Interviewer: The target is the cation tolerance protein CutA from Candidatus Roizmanbacteria: MILIYITCQSVEQAKQIGRHLLEKRLCACVNIFDHMMPMYWWPPKEGKISEDSEVVLLIKTLEEKFDEIERQVKKLHTDSTPCIFSIKVDRVSKQYYEWIKGEIV

The starting antibody Fv, numbered sequentially along each chain, is: VH: EVKLVESGGGLVQPGGSLKLSCATSGFRFDYYAMYWVRQNSEKRLEWVAFIDAIGRETFYADIVKGRFTISRDNAKNTLYLQMSRLKSEDTAMYYCTRSNKRPTTELSPNVQFADWGQGTLVTVSA VL: DIQMTQTTSSLSASLGDRVTISCRASQDIDGDLNWYQQKPDGTVKLLIFYASHLHSGVPSRFSGSGSGTDYSLTISNLEQEDIATYFCQQSYTASPTFGGGTKLEIL

A model of the two together, with the target as the first chain:
Amino acid sequence: MILIYITCQSVEQAKQIGRHLLEKRLCACVNIFDHMMPMYWWPPKEGKISEDSEVVLLIKTLEEKFDEIERQVKKLHTDSTPCIFSIKVDRVSKQYYEWIKGEIV
Amino acid sequence: EVKLVESGGGLVQPGGSLKLSCATSGFRFDYYAMYWVRQNSEKRLEWVAFIDAIGRETFYADIVKGRFTISRDNAKNTLYLQMSRLKSEDTAMYYCTRSNKRPTTELSPNVQFADWGQGTLVTVSA
Amino acid sequence: DIQMTQTTSSLSASLGDRVTISCRASQDIDGDLNWYQQKPDGTVKLLIFYASHLHSGVPSRFSGSGSGTDYSLTISNLEQEDIATYFCQQSYTASPTFGGGTKLEIL
């Protein structure tokens, strides 16, 4: 099992991406966390720290789904180079993991 | 509210020059690549030029390459199109557009023209 | 370049109708297809991106579908404000191209 971490510019976008992936049976559950404030270097190599207001989209899925999820998210996402990475889940409760597997094709 | 306002269109003779401007507001201008798209008298839309968010990379449709120069002033939130050696086929409504995507370094696929100005008319006739 | 074809140049329909506008690409574009509305006053808005996804603020009576080379825009329950010309555009390559447009008129 993995969590895929994605940042979005809005709750509306996070919902759109989340709904798309659920309808495709690429994941069993998504969590959307509003009010994230990233701090980052922008523009490139100018020594300026920018900050914004963004949204975290967490996707609960199986390891083998990462590549297809990344491919589809890149088509929907409003960033040219979106923040997408996975976190491997060390342990998960048995009943929860069986439910996740049962909802994913 | 995202606003894009084009200006600088007009009547010009073949071989002439014009400089179009697009004043922008309501968004962080230096985060977005910008485009020019034109619509001719037959109502056909065609992409003209691209500039990345920081003004480093530019690309042009083949039909305008070498004649048109896209530029931007991020301090003034303004996009420009310098047109030279104008031909009758350059007659069109010129739209300033903003991508829905934040670019990193270059022209990329998956371009969506999310925001459009009202356009400025360029007429090239003898 | 990828050629985008909208074979129907104009359509007439009645208020409340369901209309479908077609777009064909000269090659497989893997769903990288956007739809735009241009009102009679020249105002252009993005409606649909990636074949089927509504742009922010677009009414749900608009929908998009298709895959490969064949795509369509559907307008359900047609309203007076839907009088416009509709353009498809491929975003499969970095050199985007547009269809010729389909003008929708209300009877």

Designer: All structures and outcomes here are computed, not measured.

Interviewer: What does heavy Asn100 to Arg, in CDR-H3, do in the first round?

Designer: It is expected to help, and enters the parent sequence. Asn only grazes target Thr78, whereas Arg rests against it and hydrogen-bonds to the target Leu76 backbone, probably thanks to its longer reach.

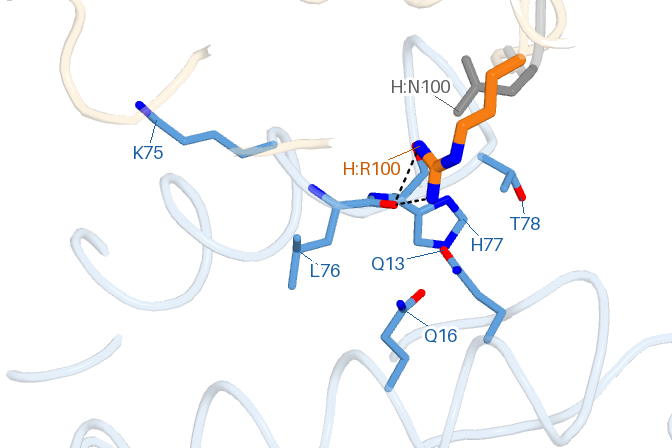
Heavy Asn100 to Arg, with the old side chain gray, the new one orange, and target residues, including Leu76 and Thr78, blue. Only one of the repeated predictions is pictured each time, with dashes for its possible hydrogen bonds; the description keeps to bonds found in a majority of the models.

Interviewer: What about heavy Ala53 to Ile and Arg102 to Asn, with light Leu54 to Thr?

Designer: A large predicted loss, so the parent sequence stays. In CDR-H3, heavy Arg102 forms salt bridges with target Asp52, Glu54 and Asp79, which neutral Asn cannot do. That may matter, but the variant cannot be placed reliably on the target, so its contacts are unknown.

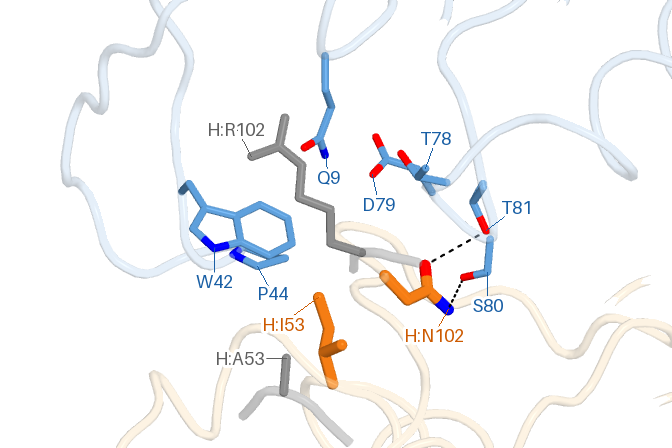
Heavy Arg102 to Asn and Ala53 to Ile, with target Trp42 and Asp79.

Interviewer: And heavy Ile54 to Thr and Pro103 to Phe, with light His53 to Phe?

Designer: The calculation strongly favors them, and all three carry forward. Heavy Phe103 gives up proline's backbone hydrogen bond to target Ser80, but extends its packing from target Trp42 to Tyr40 and Asp79. In CDR-L2, light Phe53 loses a hydrogen bond to target His20, still lies against His20 and Leu76, and adds Gln16. Heavy position 54 remains peripheral. Broader packing plausibly explains the gain, though no single substitution can take the credit.

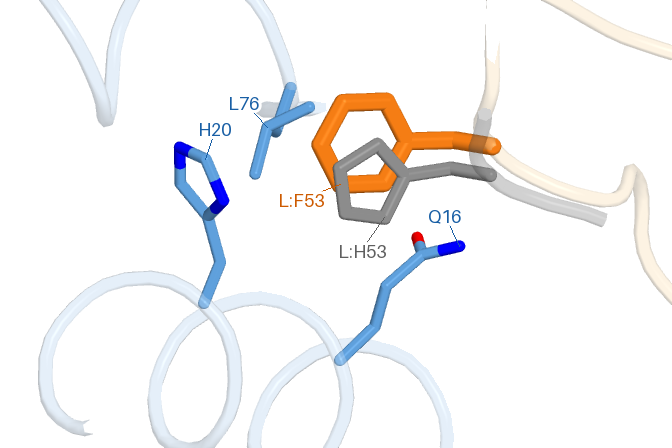
Light His53 to Phe, with target Gln16, His20 and Leu76.

Interviewer: How does heavy Lys101 to Leu fare in CDR-H3?

Designer: It scores level with the parent sequence and is not kept. Hydrogen bonds to the backbone of target Lys74 and His77 give way to added packing against Asp79 and Ser80, apparently an even trade.

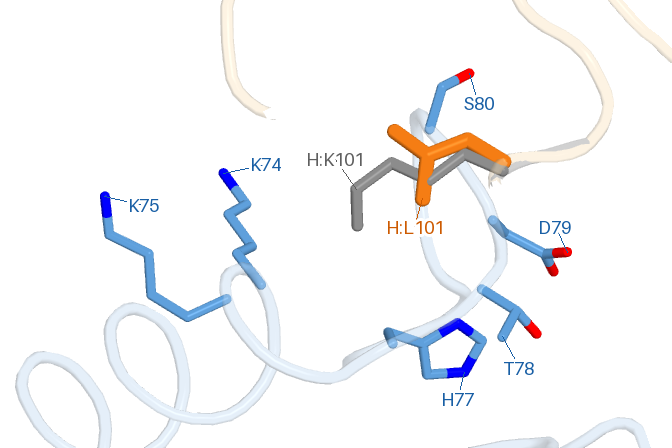
Heavy Lys101 to Leu, with target Lys74, His77, Asp79 and Ser80.

Interviewer: What of heavy Thr105 to Leu and Asn110 to Leu, with light Tyr92 to His?

Designer: A predicted gain, giving a new parent sequence. Heavy Leu105 reaches target Pro44 as well as Trp42, and heavy Leu110 packs against target Lys75 instead of hydrogen-bonding to its backbone. Light Asp32 also regains a salt bridge to that lysine, while light position 92 has no stable contact either way. The leucines may suit these rings and lysine's hydrocarbon stem, but their effects are not isolated.

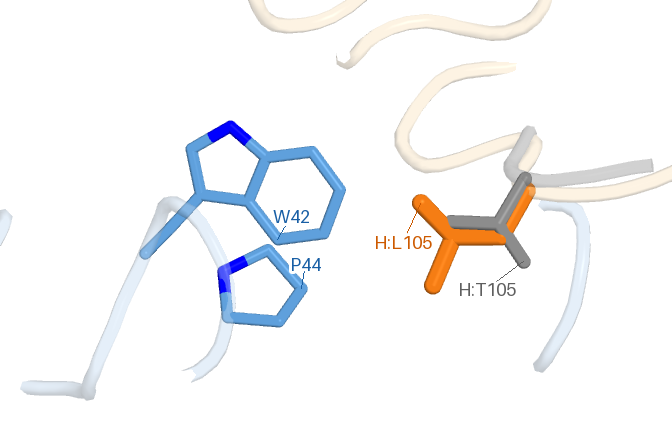
Heavy Thr105 to Leu, with target Trp42 and Pro44.

Interviewer: And light Phe53 to Ile?

Designer: No clear change is predicted, so Phe stays. Ile loses target His20 but still covers Gln16 and Leu76, suggesting that a ring is not essential here.

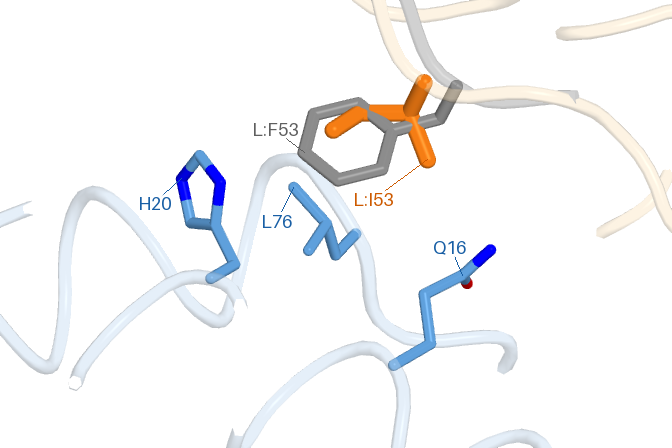
Light Phe53 to Ile, with target Gln16, His20 and Leu76.

Interviewer: This round combines heavy Tyr32 to Arg, Arg102 to Leu and Phe103 to His. What happens?

Designer: It scores below the parent sequence and is dropped. Heavy Leu102 keeps the backbone hydrogen bonds to target Thr78 and Ser80 but loses the salt bridges. Heavy His103 retains the packing and adds hydrogen bonds, while heavy Arg32 finds no steady partner. The missing charge at heavy position 102 is a likely cause.

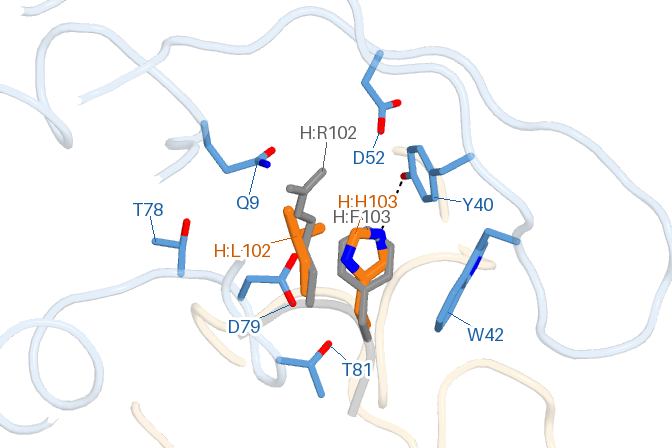
Heavy Arg102 to Leu and Phe103 to His, with target Tyr40, Asp52 and Asp79.

Interviewer: How about heavy Arg102 to Phe and Phe103 to Ala, with light Tyr50 to Gln?

Designer: They are expected to hurt badly and are discarded. Heavy Phe102 touches target Asp79 without pairing its charge, and heavy Ala103 reaches only target Trp42. Light Gln50 keeps tyrosine's partners, so the heavy substitutions look more responsible.

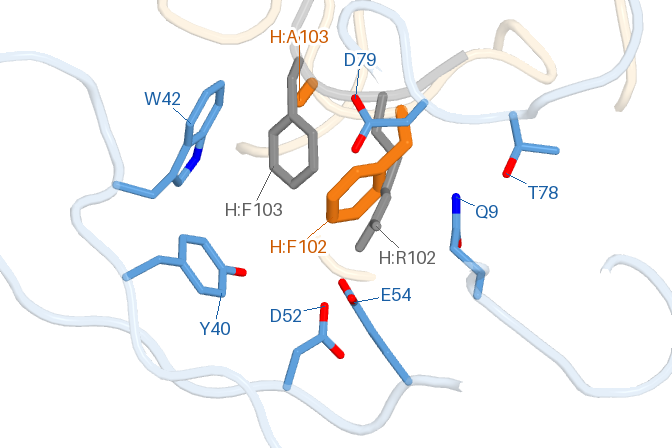
Heavy Arg102 to Phe and Phe103 to Ala, with target Tyr40, Trp42 and Asp79.

Interviewer: And heavy Arg56 to Tyr, in CDR-H2?

Designer: A computed tie, so Arg stays. Neither side chain engages the target consistently.

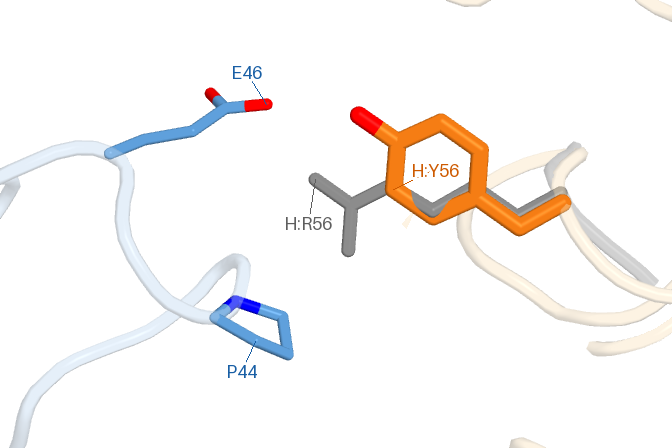
Heavy Arg56 to Tyr, with target Pro44 and Glu46.

Interviewer: What does light Ser56 to His do in CDR-L2?

Designer: It scores about the same and is not adopted. Ser only brushes target Glu12, while His packs against it and forms a hydrogen bond. The contacts do not explain why this brings no gain.

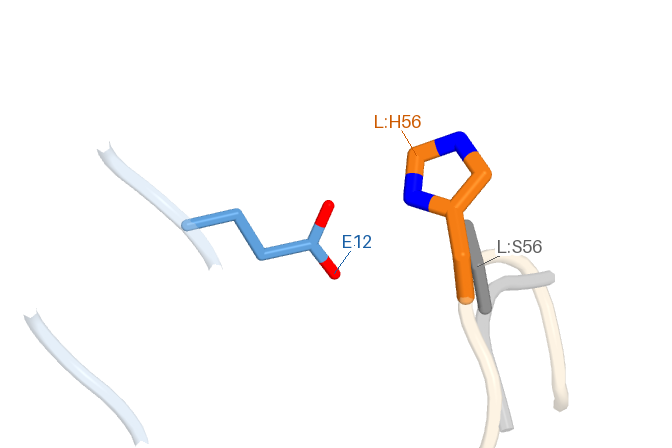
Light Ser56 to His, with target Glu12.

Interviewer: What about heavy Arg28 to Pro, Tyr31 to Ile and Phe103 to Gly?

Designer: The set is disfavored by the calculation and left behind. In CDR-H1, heavy Pro28 loses arginine's hydrogen bond to the target Glu51 backbone and its salt bridge to Asp52. Heavy Ile31 loses the hydrogen bond to target Tyr40, and heavy Gly103 has no side chain to cover target Tyr40 and Trp42. Any of these could contribute.

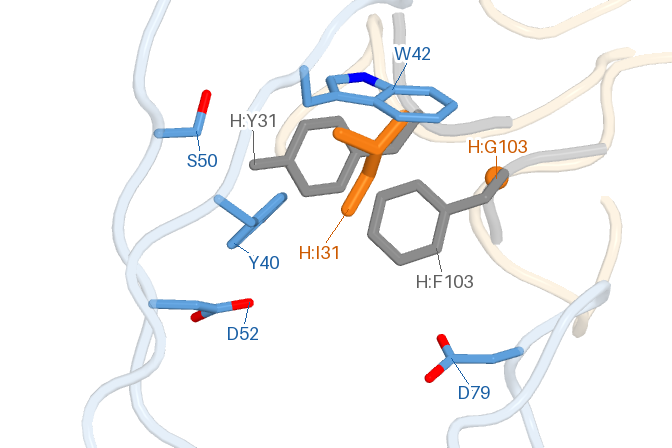
Heavy Phe103 to Gly and Tyr31 to Ile, with target Tyr40 and Trp42.

Interviewer: And heavy Arg102 to Gly, Phe103 to Arg and Leu105 to Ala?

Designer: A predicted loss, so none is kept. Heavy Arg103 takes over the salt bridges from position 102, and heavy Ala105 still meets target Trp42 and Pro44, but heavy Ala53 and Lys101 lose packing. Pairing the target's acids is apparently not sufficient alone.

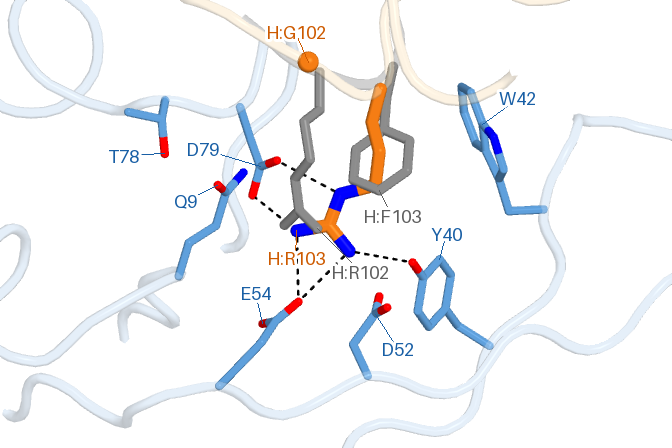
Heavy Phe103 to Arg and Arg102 to Gly, with target Asp52, Glu54 and Asp79.

Interviewer: How do heavy Tyr31 to Phe, Arg102 to Glu and Leu105 to Arg compare?

Designer: They score far below the parent sequence, which stands. Heavy Glu102 loses the salt bridges and brings a negative charge toward the target's acids, probably causing repulsion. Heavy Phe31 lacks the hydroxyl for bonding to target Tyr40, while heavy Arg105 keeps leucine's partners.

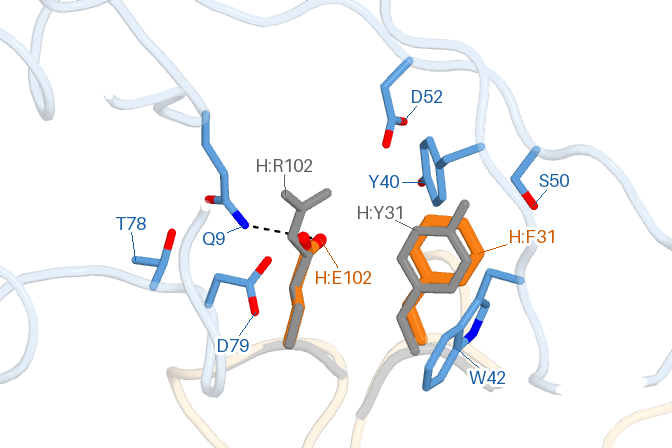
Heavy Arg102 to Glu and Tyr31 to Phe, with target Tyr40, Asp52 and Asp79.

Interviewer: What about light Phe49 to Leu, in the framework?

Designer: It is expected to hurt, so Phe remains. The ring rests on target Leu76, whereas Leu makes no lasting contact, and light Asp30 loses its salt bridges to target Arg71 and Lys75. The smaller side chain may shift how the light chain sits on this helix.

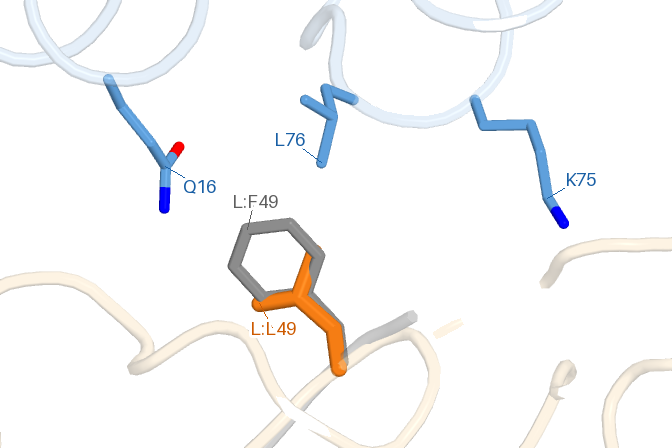
Light Phe49 to Leu, with target Lys75 and Leu76.

Interviewer: And heavy Asp30 to Asn, in CDR-H1?

Designer: The prediction is essentially unchanged, and Asp stays. Both hydrogen-bond to target Trp42 through their own backbone, so the side chain's charge probably matters little.

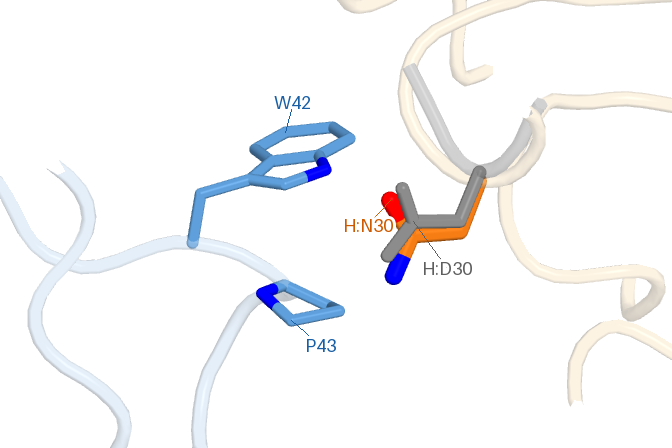
Heavy Asp30 to Asn, with target Trp42 and Pro43.

Interviewer: This round has heavy Ala53 to Ser, Arg102 to Lys and Leu105 to Pro. How does it fare?

Designer: It is strongly disfavored by the calculation and set aside. Heavy Lys102 stays positive but pairs only with target Glu54, suggesting that arginine's broad guanidinium group spans the acids better. Heavy Ser53 and Pro105 also lose packing against target Trp42, so the cost may be shared.

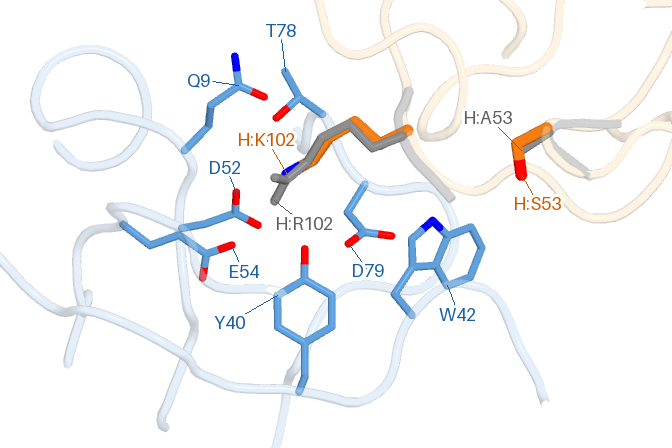
Heavy Arg102 to Lys and Ala53 to Ser, with target Trp42, Glu54 and Asp79.

Interviewer: What does light Tyr50 to Leu do in CDR-L2?

Designer: It is predicted to be neutral, and Tyr is retained. Both lie against target Lys75 and Leu76, so an aliphatic side chain seems adequate.

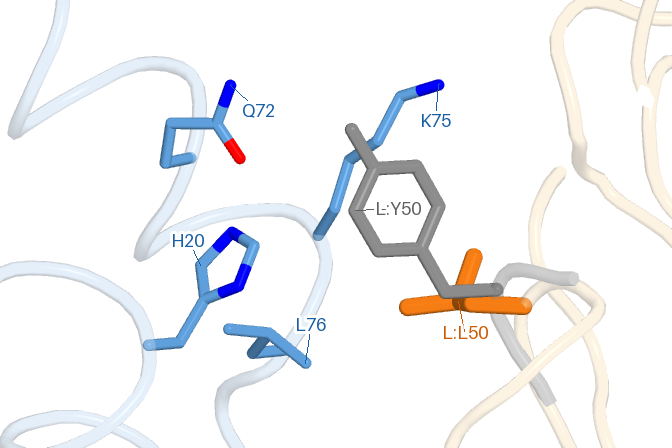
Light Tyr50 to Leu, with target Lys75 and Leu76.

Interviewer: And heavy Asp30 to Ile and Thr54 to Ala, with light Tyr50 to Gly?

Designer: A predicted loss, and they are not carried forward. Heavy Ile30 adds packing against target Trp42 and Pro43, and heavy Ala54 gives up only a glancing contact. Light Gly50, however, no longer reaches target Lys75 or Leu76, which is plausibly the main cost.

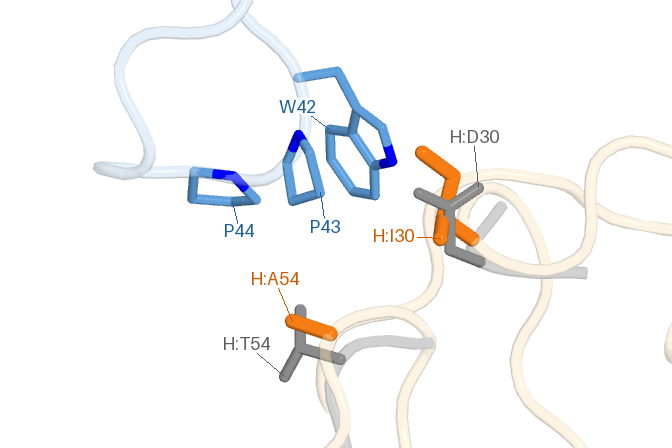
Heavy Asp30 to Ile and Thr54 to Ala, with target Trp42, Pro43 and Pro44.

Interviewer: Which design is best overall?

Designer: The parent sequence from round five, which scores far above the start. It carries heavy Thr54, Arg100, Phe103, Leu105 and Leu110, with light Phe53 and His92: VH: EVKLVESGGGLVQPGGSLKLSCATSGFRFDYYAMYWVRQNSEKRLEWVAFIDATGRETFYADIVKGRFTISRDNAKNTLYLQMSRLKSEDTAMYYCTRSRKRFTLELSPLVQFADWGQGTLVTVSA VL: DIQMTQTTSSLSASLGDRVTISCRASQDIDGDLNWYQQKPDGTVKLLIFYASFLHSGVPSRFSGSGSGTDYSLTISNLEQEDIATYFCQQSHTASPTFGGGTKLEIL

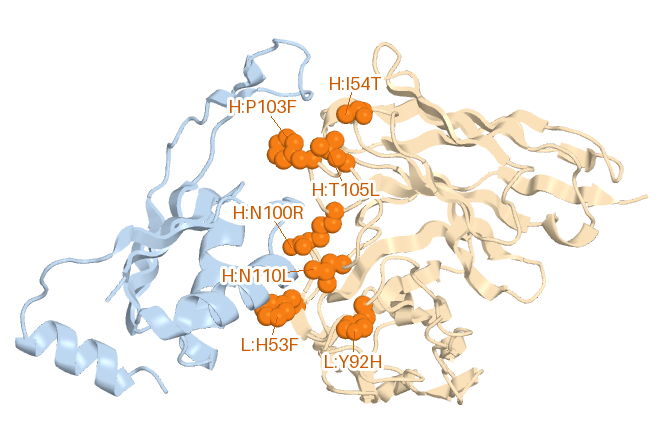
The final complex, with the target pale blue, the binder pale orange, and side chains that differ from the start as orange spheres.

Interviewer: So what does this target want from a binder?

Designer: The predictions favor a CDR-H3 that combines positive charge with packing. Heavy Arg100, the only gain shown in isolation, reaches the target Leu76 backbone. Heavy Arg102 pairs with target Asp52, Glu54 and Asp79, and every set replacing it scores lower, though always with other substitutions present. Bulky hydrophobic side chains at heavy 103 and 105 cover target Tyr40, Trp42 and Pro44, supported by hydrogen bonds from heavy Arg28 and Tyr31.

On the light chain, they favor Phe49 and sizeable aromatic or aliphatic residues at 50 and 53 around target Leu76, with light Asp30 and Asp32 facing target Lys75. They argue against removing or reversing the charge at heavy 102, shrinking heavy 103 or light 49, and stripping the side chain from light 50.